Fitting a nanobody to a fibulin Ig-like domain

The surface this nanobody covers is made of several β-strands and their adjoining loops, with hydrophobic side chains set among polar and charged ones. It belongs to a fibulin C-terminal Ig-like domain-containing protein from Panagrolaimus.

The target sequence, which may be a single domain of that protein: MKQCYPMDHFCLGNFTKEIIYQFAAIPTIKKVIKPLDVSKIKVHMSIPFSVEYILDRRNQNHFVVEQKENLGIIKLKAPIIGPAVEIIRLHINTKSRTQTLLAHNVAFIEVHVSRFAF

The starting nanobody: QVQLVESGGGLVQAGGSLRLACIASGRISSRYAMAWFRQAPGKEREFVAAISLSDGSTYYGESVKGRFTISRDNAKNTVYLQMNRLKPEDTAVYFCAALLGLSSPNIIIEVGGFWGQGTQVTVSS

Predicted complex (target, then binder):
């Protein structure tokens, strides 16, 4: 977690904001040949920006995040046998054109895996 | 499955007003924000306005601030967009969305939402 410098009033006002919480449901998929979309995240701002999506390490065994411009797509890359609940933690760093960190958010995505296979 | 249906679009002269409505077919969690977006042909979808279902806080895109007002009627599962002093630049398809997002004056995070089909607003000069 980044710390703000003491006199950086913009950083202090925009330091980490939780929460985004999404509920998603998927079936048990016994074989994952091609990564499958689970959730999509997009950042909108009125000024020019860039965004960085960072999947928490604990989620990287079963998930990957692919990025297209400001769109992040969380995909399932390995089987999860239901019934199960997976909590995805996605870090979202929004930066100015000069790479100044404008915001850090943590999205929590609750994924429910059904016992019914597909 | 919750569906969102937009209404109230149409043709209006510049300087005029329209009121859009977004009706939800069922219960939407207070963790959602209801939002309006618009998309003109050949352009990216642009944020217009949002209202938090948890505390009623409202947020506006810079191009519409002071002219548009978002509001909700909890009893009818309906969110409204009052559009005043319309300009030709406001011509677009307007979409309603329910988004799980952290809203702030500067940043809207769109995650895991569902969307209506859109309603056309055309502003003639």
């Amino acid at each position: 977690m980044k710390q703000c410098y003491p006199m950086d009033h913009f950083c202090l006002g925009n330091f980490t904001k939780e929460i985004i919480y999404q509920f998603a449901a998927i079936p048990t998929i016994k074989k994952v040949i091609k990564p499958l979309d689970v959730s999509k995240i997009k950042v909108h701002m009125s000024i020019p920006f860039s965004v960085e999506y960072i999947l928490d390490r604990r989620n990287q065994n079963h998930f990957v995040v692919e990025q297209k411009e400001n769109l992040g797509i969380i995909k399932l890359k390995a089987p999860i046998i239901g019934p199960a609940v997976e909590i995805i933690r996605l870090h979202i760093n929004t930066k100015s054109r000069t790479q100044t960190l404008l915001a850090h958010n943590v999205a929590f995505i609750e994924v429910h895996v059904s016992r019914f296979a597909f | 499955q919750v569906q969102l249906v937009e209404s109230g679009g149409g043709l209006v002269q510049a300087g005029g007003s329209l009121r859009l409505a977004c009706i939800a077919s069922g219960r939407i969690s207070s963790r959602y924000a209801m939002a309006w977006f618009r998309q003109a042909p050949g352009k990216e979808r642009e944020f217009v306005a949002a209202i938090s279902l948890s505390d009623g806080s409202t947020y506006y895109g810079e191009s519409v601030k002071g002219r548009f007002t978002i509001s909700r009627d909890n009893a009818k599962n309906t969110v409204y967009l009052q559009m005043n002093r319309l300009k030709p630049e406001d011509t677009a398809v307007y979409f309603c969305a329910a988004l799980l997002g952290l809203s702030s004056p500067n940043i809207i995070i769109e995650v895991g939402g569902f969307w209506g089909q859109g309603t056309q607003v055309t502003v003639s000069s």

The nanobody makes contact mainly through its CDR3 loop. Numbering is sequential along each chain and follows no antibody scheme. Every substitution is in the nanobody, and each variant is built on the template, the best design so far. All structures and effects on binding here are computed from a model's assessment of the interface, not measured.

Problem: L102 in CDR3 only grazes target K17 and I19. What does L102→F do?

Solution: Predicted stability is about unchanged, and the template stays. F102 finds no lasting contact, and nanobody L100 loses its packing against target Q22. In this pose, position 102 seems to contribute little.

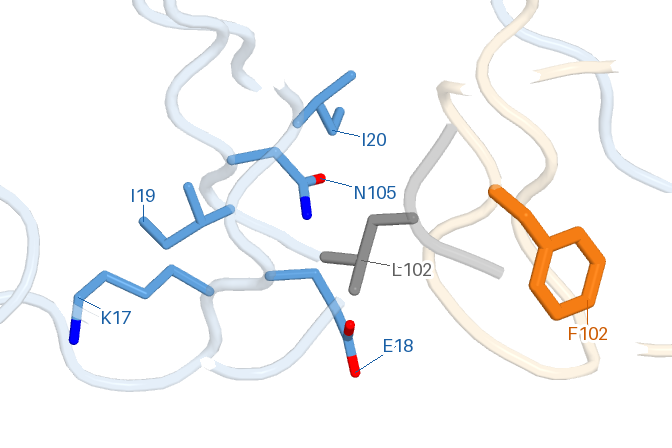
L102→F near target K17, E18 and I19, with the old side chain gray, the new one orange and target residues blue. Only one of the repeated predictions is pictured each time, with dashes for its possible hydrogen bonds; the text follows the consensus of the predictions, so the two can differ.

Problem: Nanobody I109, in CDR3, rests against target I20, I92 and N105. How does I109→R fare?

Solution: It is predicted to destabilize the complex greatly, so isoleucine stays. No reliable pose emerges. A long, charged side chain probably fits poorly between the target's isoleucines, which cannot compensate it for the water it sheds.

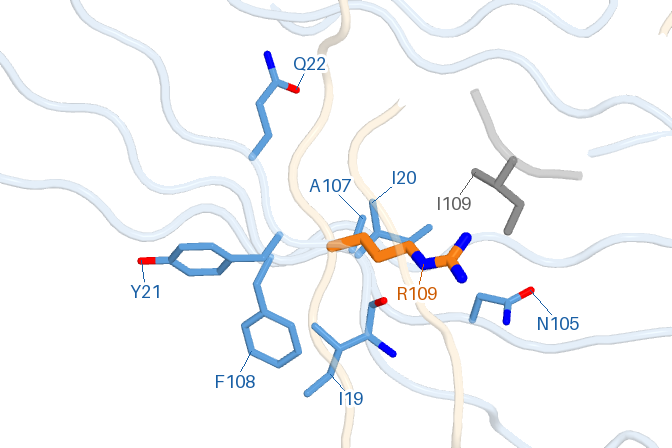
I109→R laid onto the template's pose, near target I20, Q22 and N105.

Problem: E110 in CDR3 packs against target K42, shares a backbone hydrogen bond with it, and also hydrogen-bonds to target H44. What follows from E110→D?

Solution: The substitution is predicted to destabilize the complex and is dropped. The pose is uncertain, but aspartate keeps the charge while being one carbon shorter, so reach toward target H44 may matter.

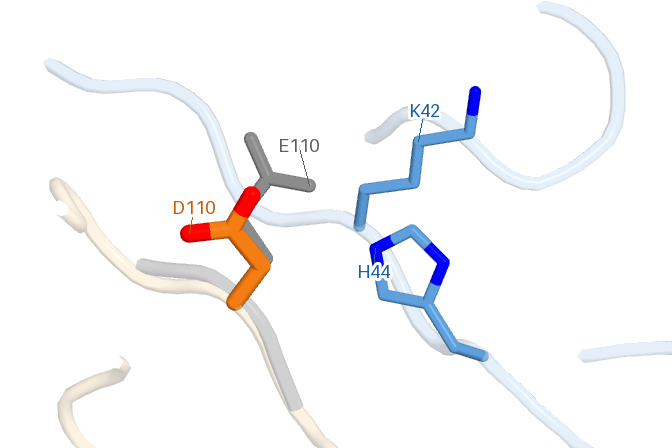
E110→D beside target K42 and H44.

Problem: V111 in CDR3 touches target I20 and I41. What happens with V111→I?

Solution: Isoleucine is predicted to stabilize the complex, and this variant becomes the template. I111 keeps the old contacts and adds target Q22 and I109. Its extra carbon probably fills spare room while preserving the β-branched shape that suits an extended backbone.

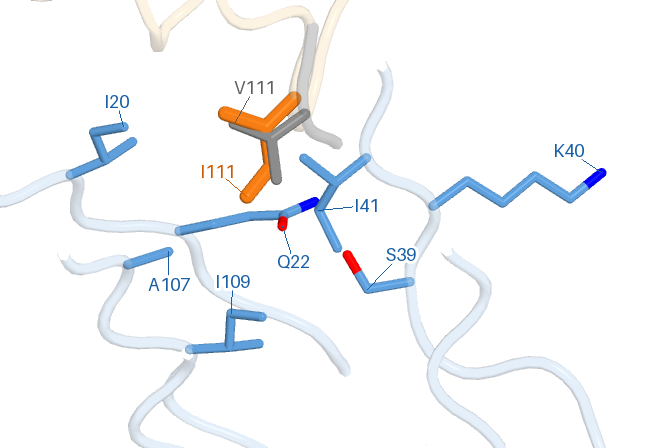
V111→I among target I20, Q22, I41 and I109.

Problem: The new I111 sits against target I20, Q22, I41 and I109. What does I111→F bring?

Solution: The complex is predicted to be about as stable as before, and the template keeps I111. The ring meets the same residues plus target A107. There appears to be room for a larger hydrophobic group, but added contact need not mean added stability.

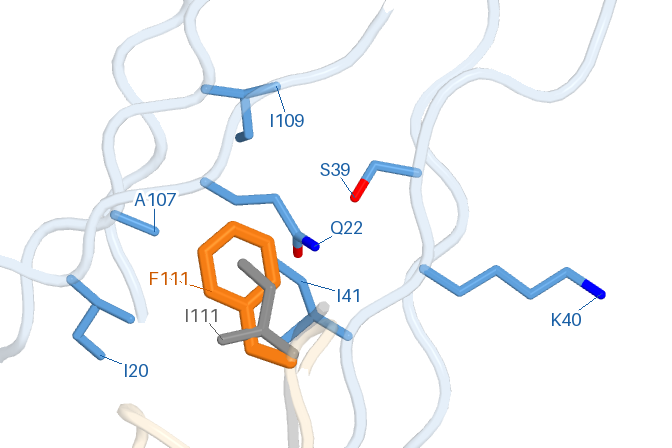
I111→F among target I20, Q22, I41, A107 and I109.

Problem: I108 in CDR3 hydrogen-bonds to target H44, backbone to backbone, and I111 occupies the patch around target I41. How do I108→N and I111→F fare together?

Solution: The pair is predicted to destabilize the complex sharply and is set aside. The model cannot place this variant reliably. Since I111→F alone changes little, suspicion falls on N108, alone or in combination. Asparagine favors extended strands less than isoleucine does and may unsettle the backbone pairing.

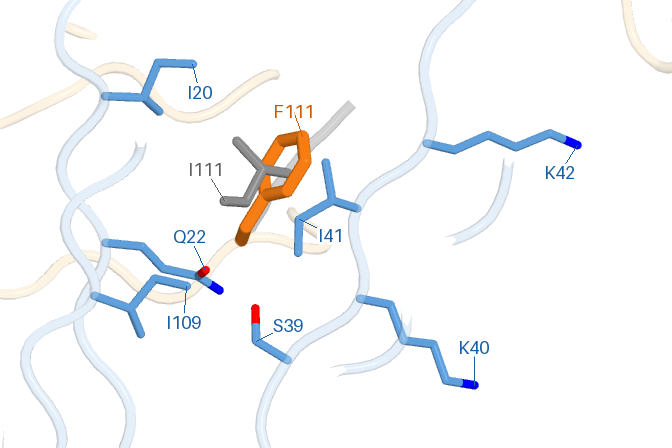
I111→F from this variant, laid onto the template's pose near target I20, Q22 and I41.

Problem: L100 in CDR3 leans on target Q22, while I108 pairs with the backbone of target H44. What comes of L100→W with I108→L?

Solution: Together they are predicted to stabilize the complex, and both enter the template. The pose shifts, W100 lies against target I20, and L108 keeps the backbone bond. The broad indole may cover hydrophobic surface better, but neither substitution can be credited alone.

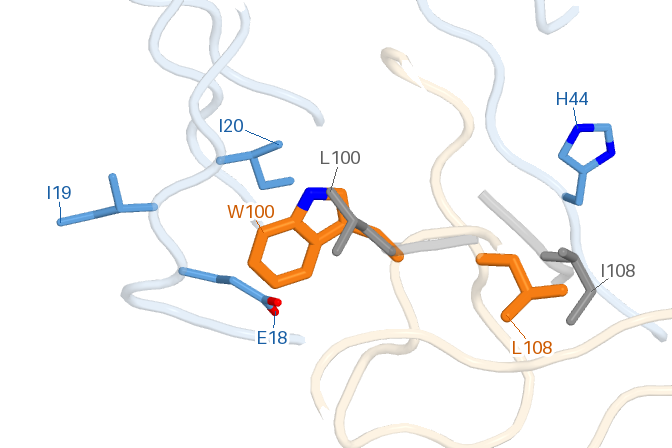
L100→W and I108→L near target I20 and H44, with the old nanobody laid onto the new pose.

Problem: Nanobody L102 now rests on target E18, and I111 on target Q22, I41 and I109. What is the effect of L102→M with I111→R?

Solution: Strong destabilization is predicted, and neither is kept. There is no dependable pose to inspect. Placing arginine's charge in a largely hydrophobic patch is a plausible cause, though methionine may contribute.

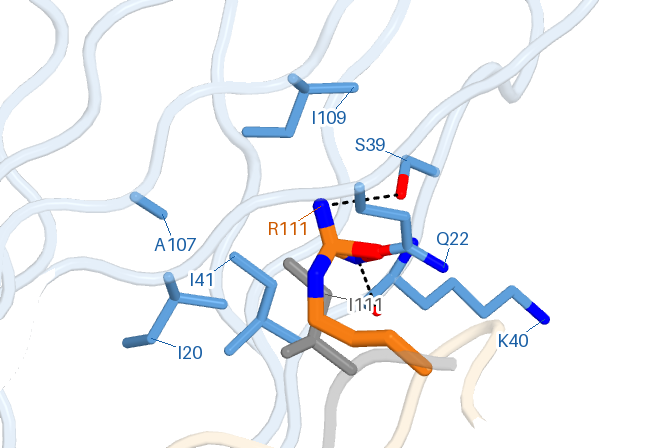
I111→R near target Q22, I41 and I109.

Problem: D55 in CDR2 has no persistent target contact, while nanobody I109 touches target I20, I92 and N105. What do D55→I and I109→Q do?

Solution: They are predicted to destabilize the complex severely, so the template stands. The pose is again unresolved. As with arginine, a polar group at 109 probably suits its hydrophobic neighbors poorly, although an effect of D55→I cannot be excluded.

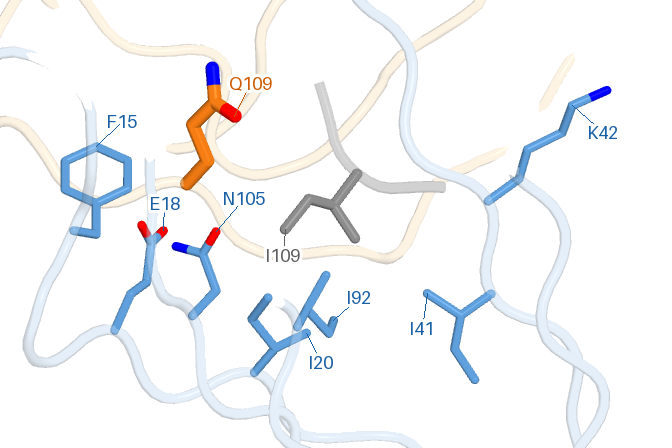
I109→Q laid onto the template's pose, near target I20, I92 and N105.

Problem: Nanobody W100 lies against target I20, and nanobody L102 against target E18. How does the complex respond to W100→F with L102→R?

Solution: This variant is predicted to destabilize it greatly and is dropped. F100 meets target Y21 instead, R102 only brushes target E18, and framework F47 gains contact with target H44. A nearby opposite charge does not guarantee a salt bridge, and lost packing at either position could explain the result.

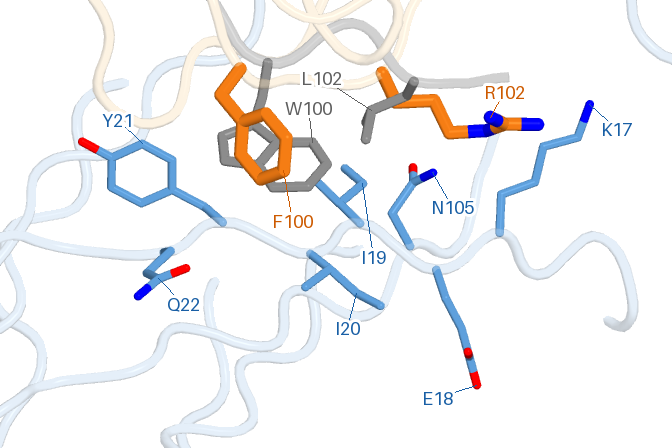
W100→F and L102→R near target E18, I20 and Y21, with the old nanobody laid onto the new pose.

Problem: S103 in CDR3 makes no consistent contact with the target. What does S103→W change?

Solution: The prediction is a large destabilization, and serine stays. The pose shifts and W103 merely skims target M1, while nanobody W100 gains target Q22 and nanobody I107 gains target V43. These contacts do not explain the loss, though the bulky ring may distort the loop.

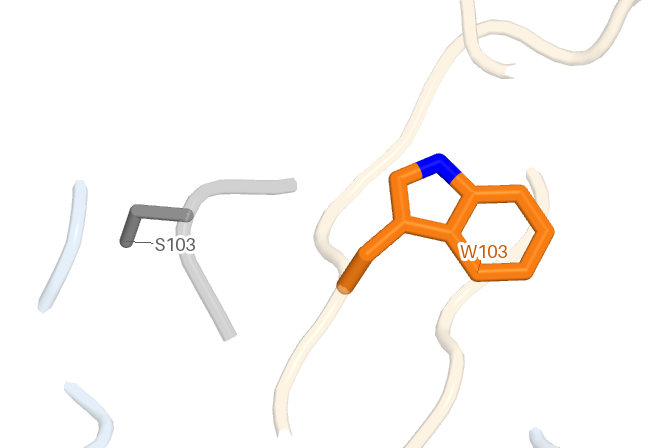
S103→W with the old nanobody laid onto the new pose and no target residue close enough to draw.

Problem: I107 in CDR3 nestles against target M45 and T94, and E110 hydrogen-bonds to target K42 and H44. What results from I107→Y with E110→I?

Solution: The combination is predicted to destabilize the complex heavily and is not carried forward. No trustworthy pose results. Isoleucine's side chain cannot hydrogen-bond as glutamate's can, and tyrosine may crowd target M45, but their effects cannot be separated.

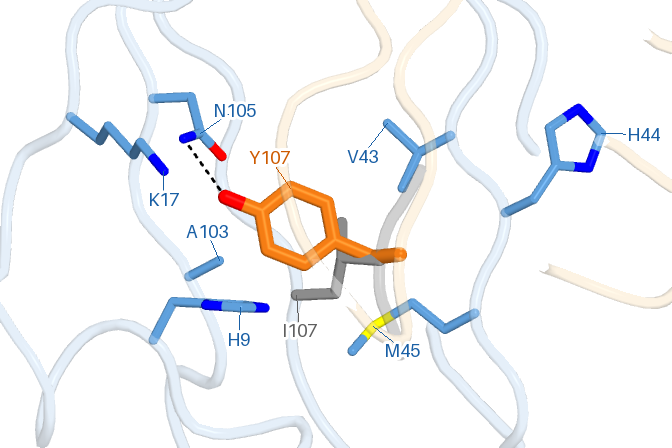
I107→Y near target V43, H44 and M45.

Problem: L99 in CDR3 makes only glancing contact with target H44. What about L99→F?

Solution: Phenylalanine is predicted to destabilize the complex strongly, so leucine remains. F99 has no regular contact with the target. Losing so faint a touch hardly accounts for the result, and the position may instead help shape CDR3.

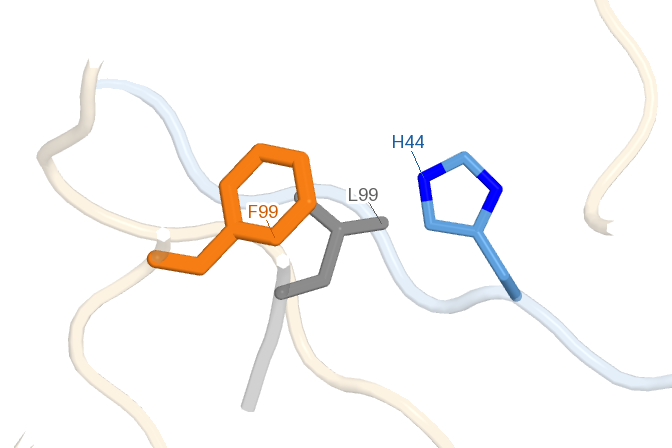
L99→F beside target H44.

Problem: N106 in CDR3 lightly brushes target H44, M45 and S46. Where does N106→K lead?

Solution: It is predicted to destabilize the complex, and the template keeps asparagine. K106 still grazes target H44 and M45 but no longer S46. That small difference offers little explanation, though asparagine may better suit the loop's local geometry.

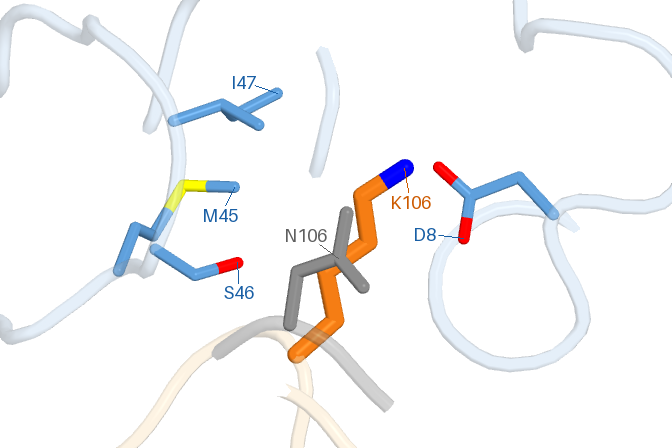
N106→K near target M45 and S46.

Problem: Nanobody L102 rests on target E18. What does its isomer do in L102→I?

Solution: A large destabilization is predicted, and leucine is retained. I102 holds no steady contact, while nanobody E62 picks up target S46. Branching nearer the backbone may disturb the loop. Phenylalanine is tolerated here in the starting design, so the sensitivity may also reflect the template's altered pose.

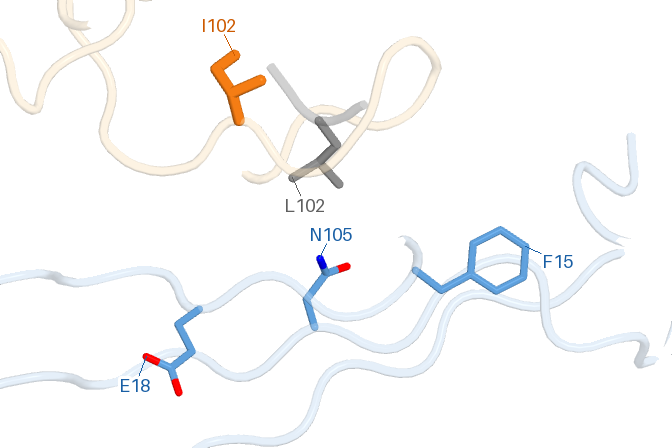
L102→I near target F15, E18 and N105.

Problem: Y59 in CDR2 has no lasting contact with the target. How does Y59→W fare?

Solution: Tryptophan is predicted to stabilize the complex and joins the template. W59 settles against target S46, which suggests that the larger ring spans a gap that tyrosine leaves open.

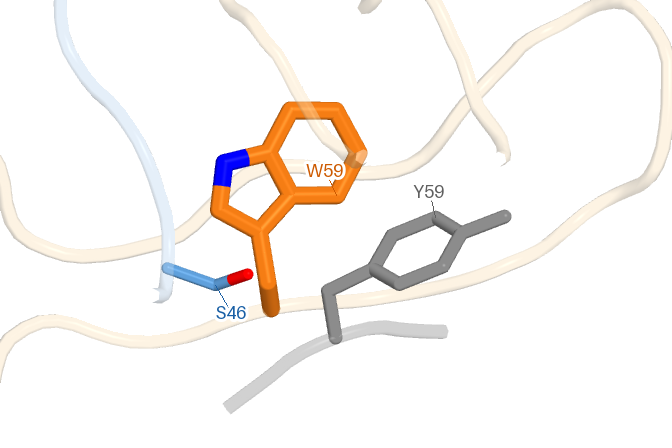
Y59→W beside target S46.

The best design overall carries Y59→W, L100→W, I108→L and V111→I. Its complex is predicted to be far more stable than the starting one, and its interface is modelled with confidence.

Its sequence: QVQLVESGGGLVQAGGSLRLACIASGRISSRYAMAWFRQAPGKEREFVAAISLSDGSTWYGESVKGRFTISRDNAKNTVYLQMNRLKPEDTAVYFCAALWGLSSPNILIEIGGFWGQGTQVTVSS

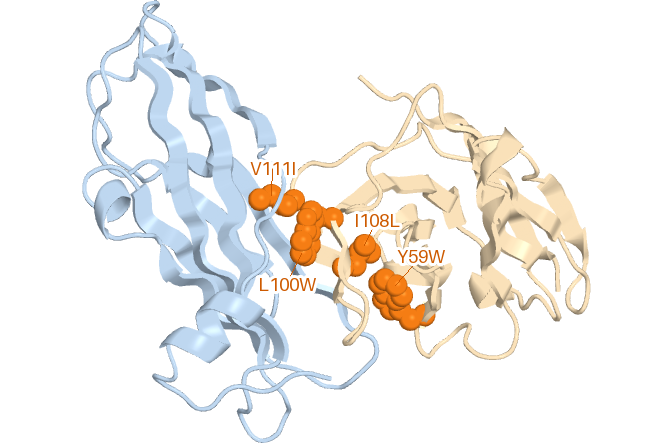
The whole final complex, with the target pale blue, the nanobody pale orange and the substituted side chains as orange spheres.

Against this target, the predictions favor a CDR3 that pairs with a target strand. In the final model, nanobody L108 and E110 form backbone hydrogen bonds with target H44 and K42, and the backbone of G112 bonds to target Q22. Leucine or isoleucine suits position 108, and position 110 favors glutamate over the shorter aspartate.

Hydrophobic side chains flank those bonds. Nanobody I109 meets target I19, I92 and N105, while I111 meets target Q22, I41 and I109. Isoleucine serves well at both, and phenylalanine does about as well at 111. Nanobody P105 and I107 cover target M45, and framework F37 lies against target H44. Farther out, the predictions favor tryptophan at 59, against target S46. Tryptophan at 100, favored in company with L108, ends up against target E18, I19 and N105.

The predictions argue against charged or polar side chains at nanobody positions 109 and 111, and probably against asparagine at 108. They also favor leaving nanobody L99, L102, S103 and N106 alone, since even a CDR3 residue with little target contact can be costly to replace.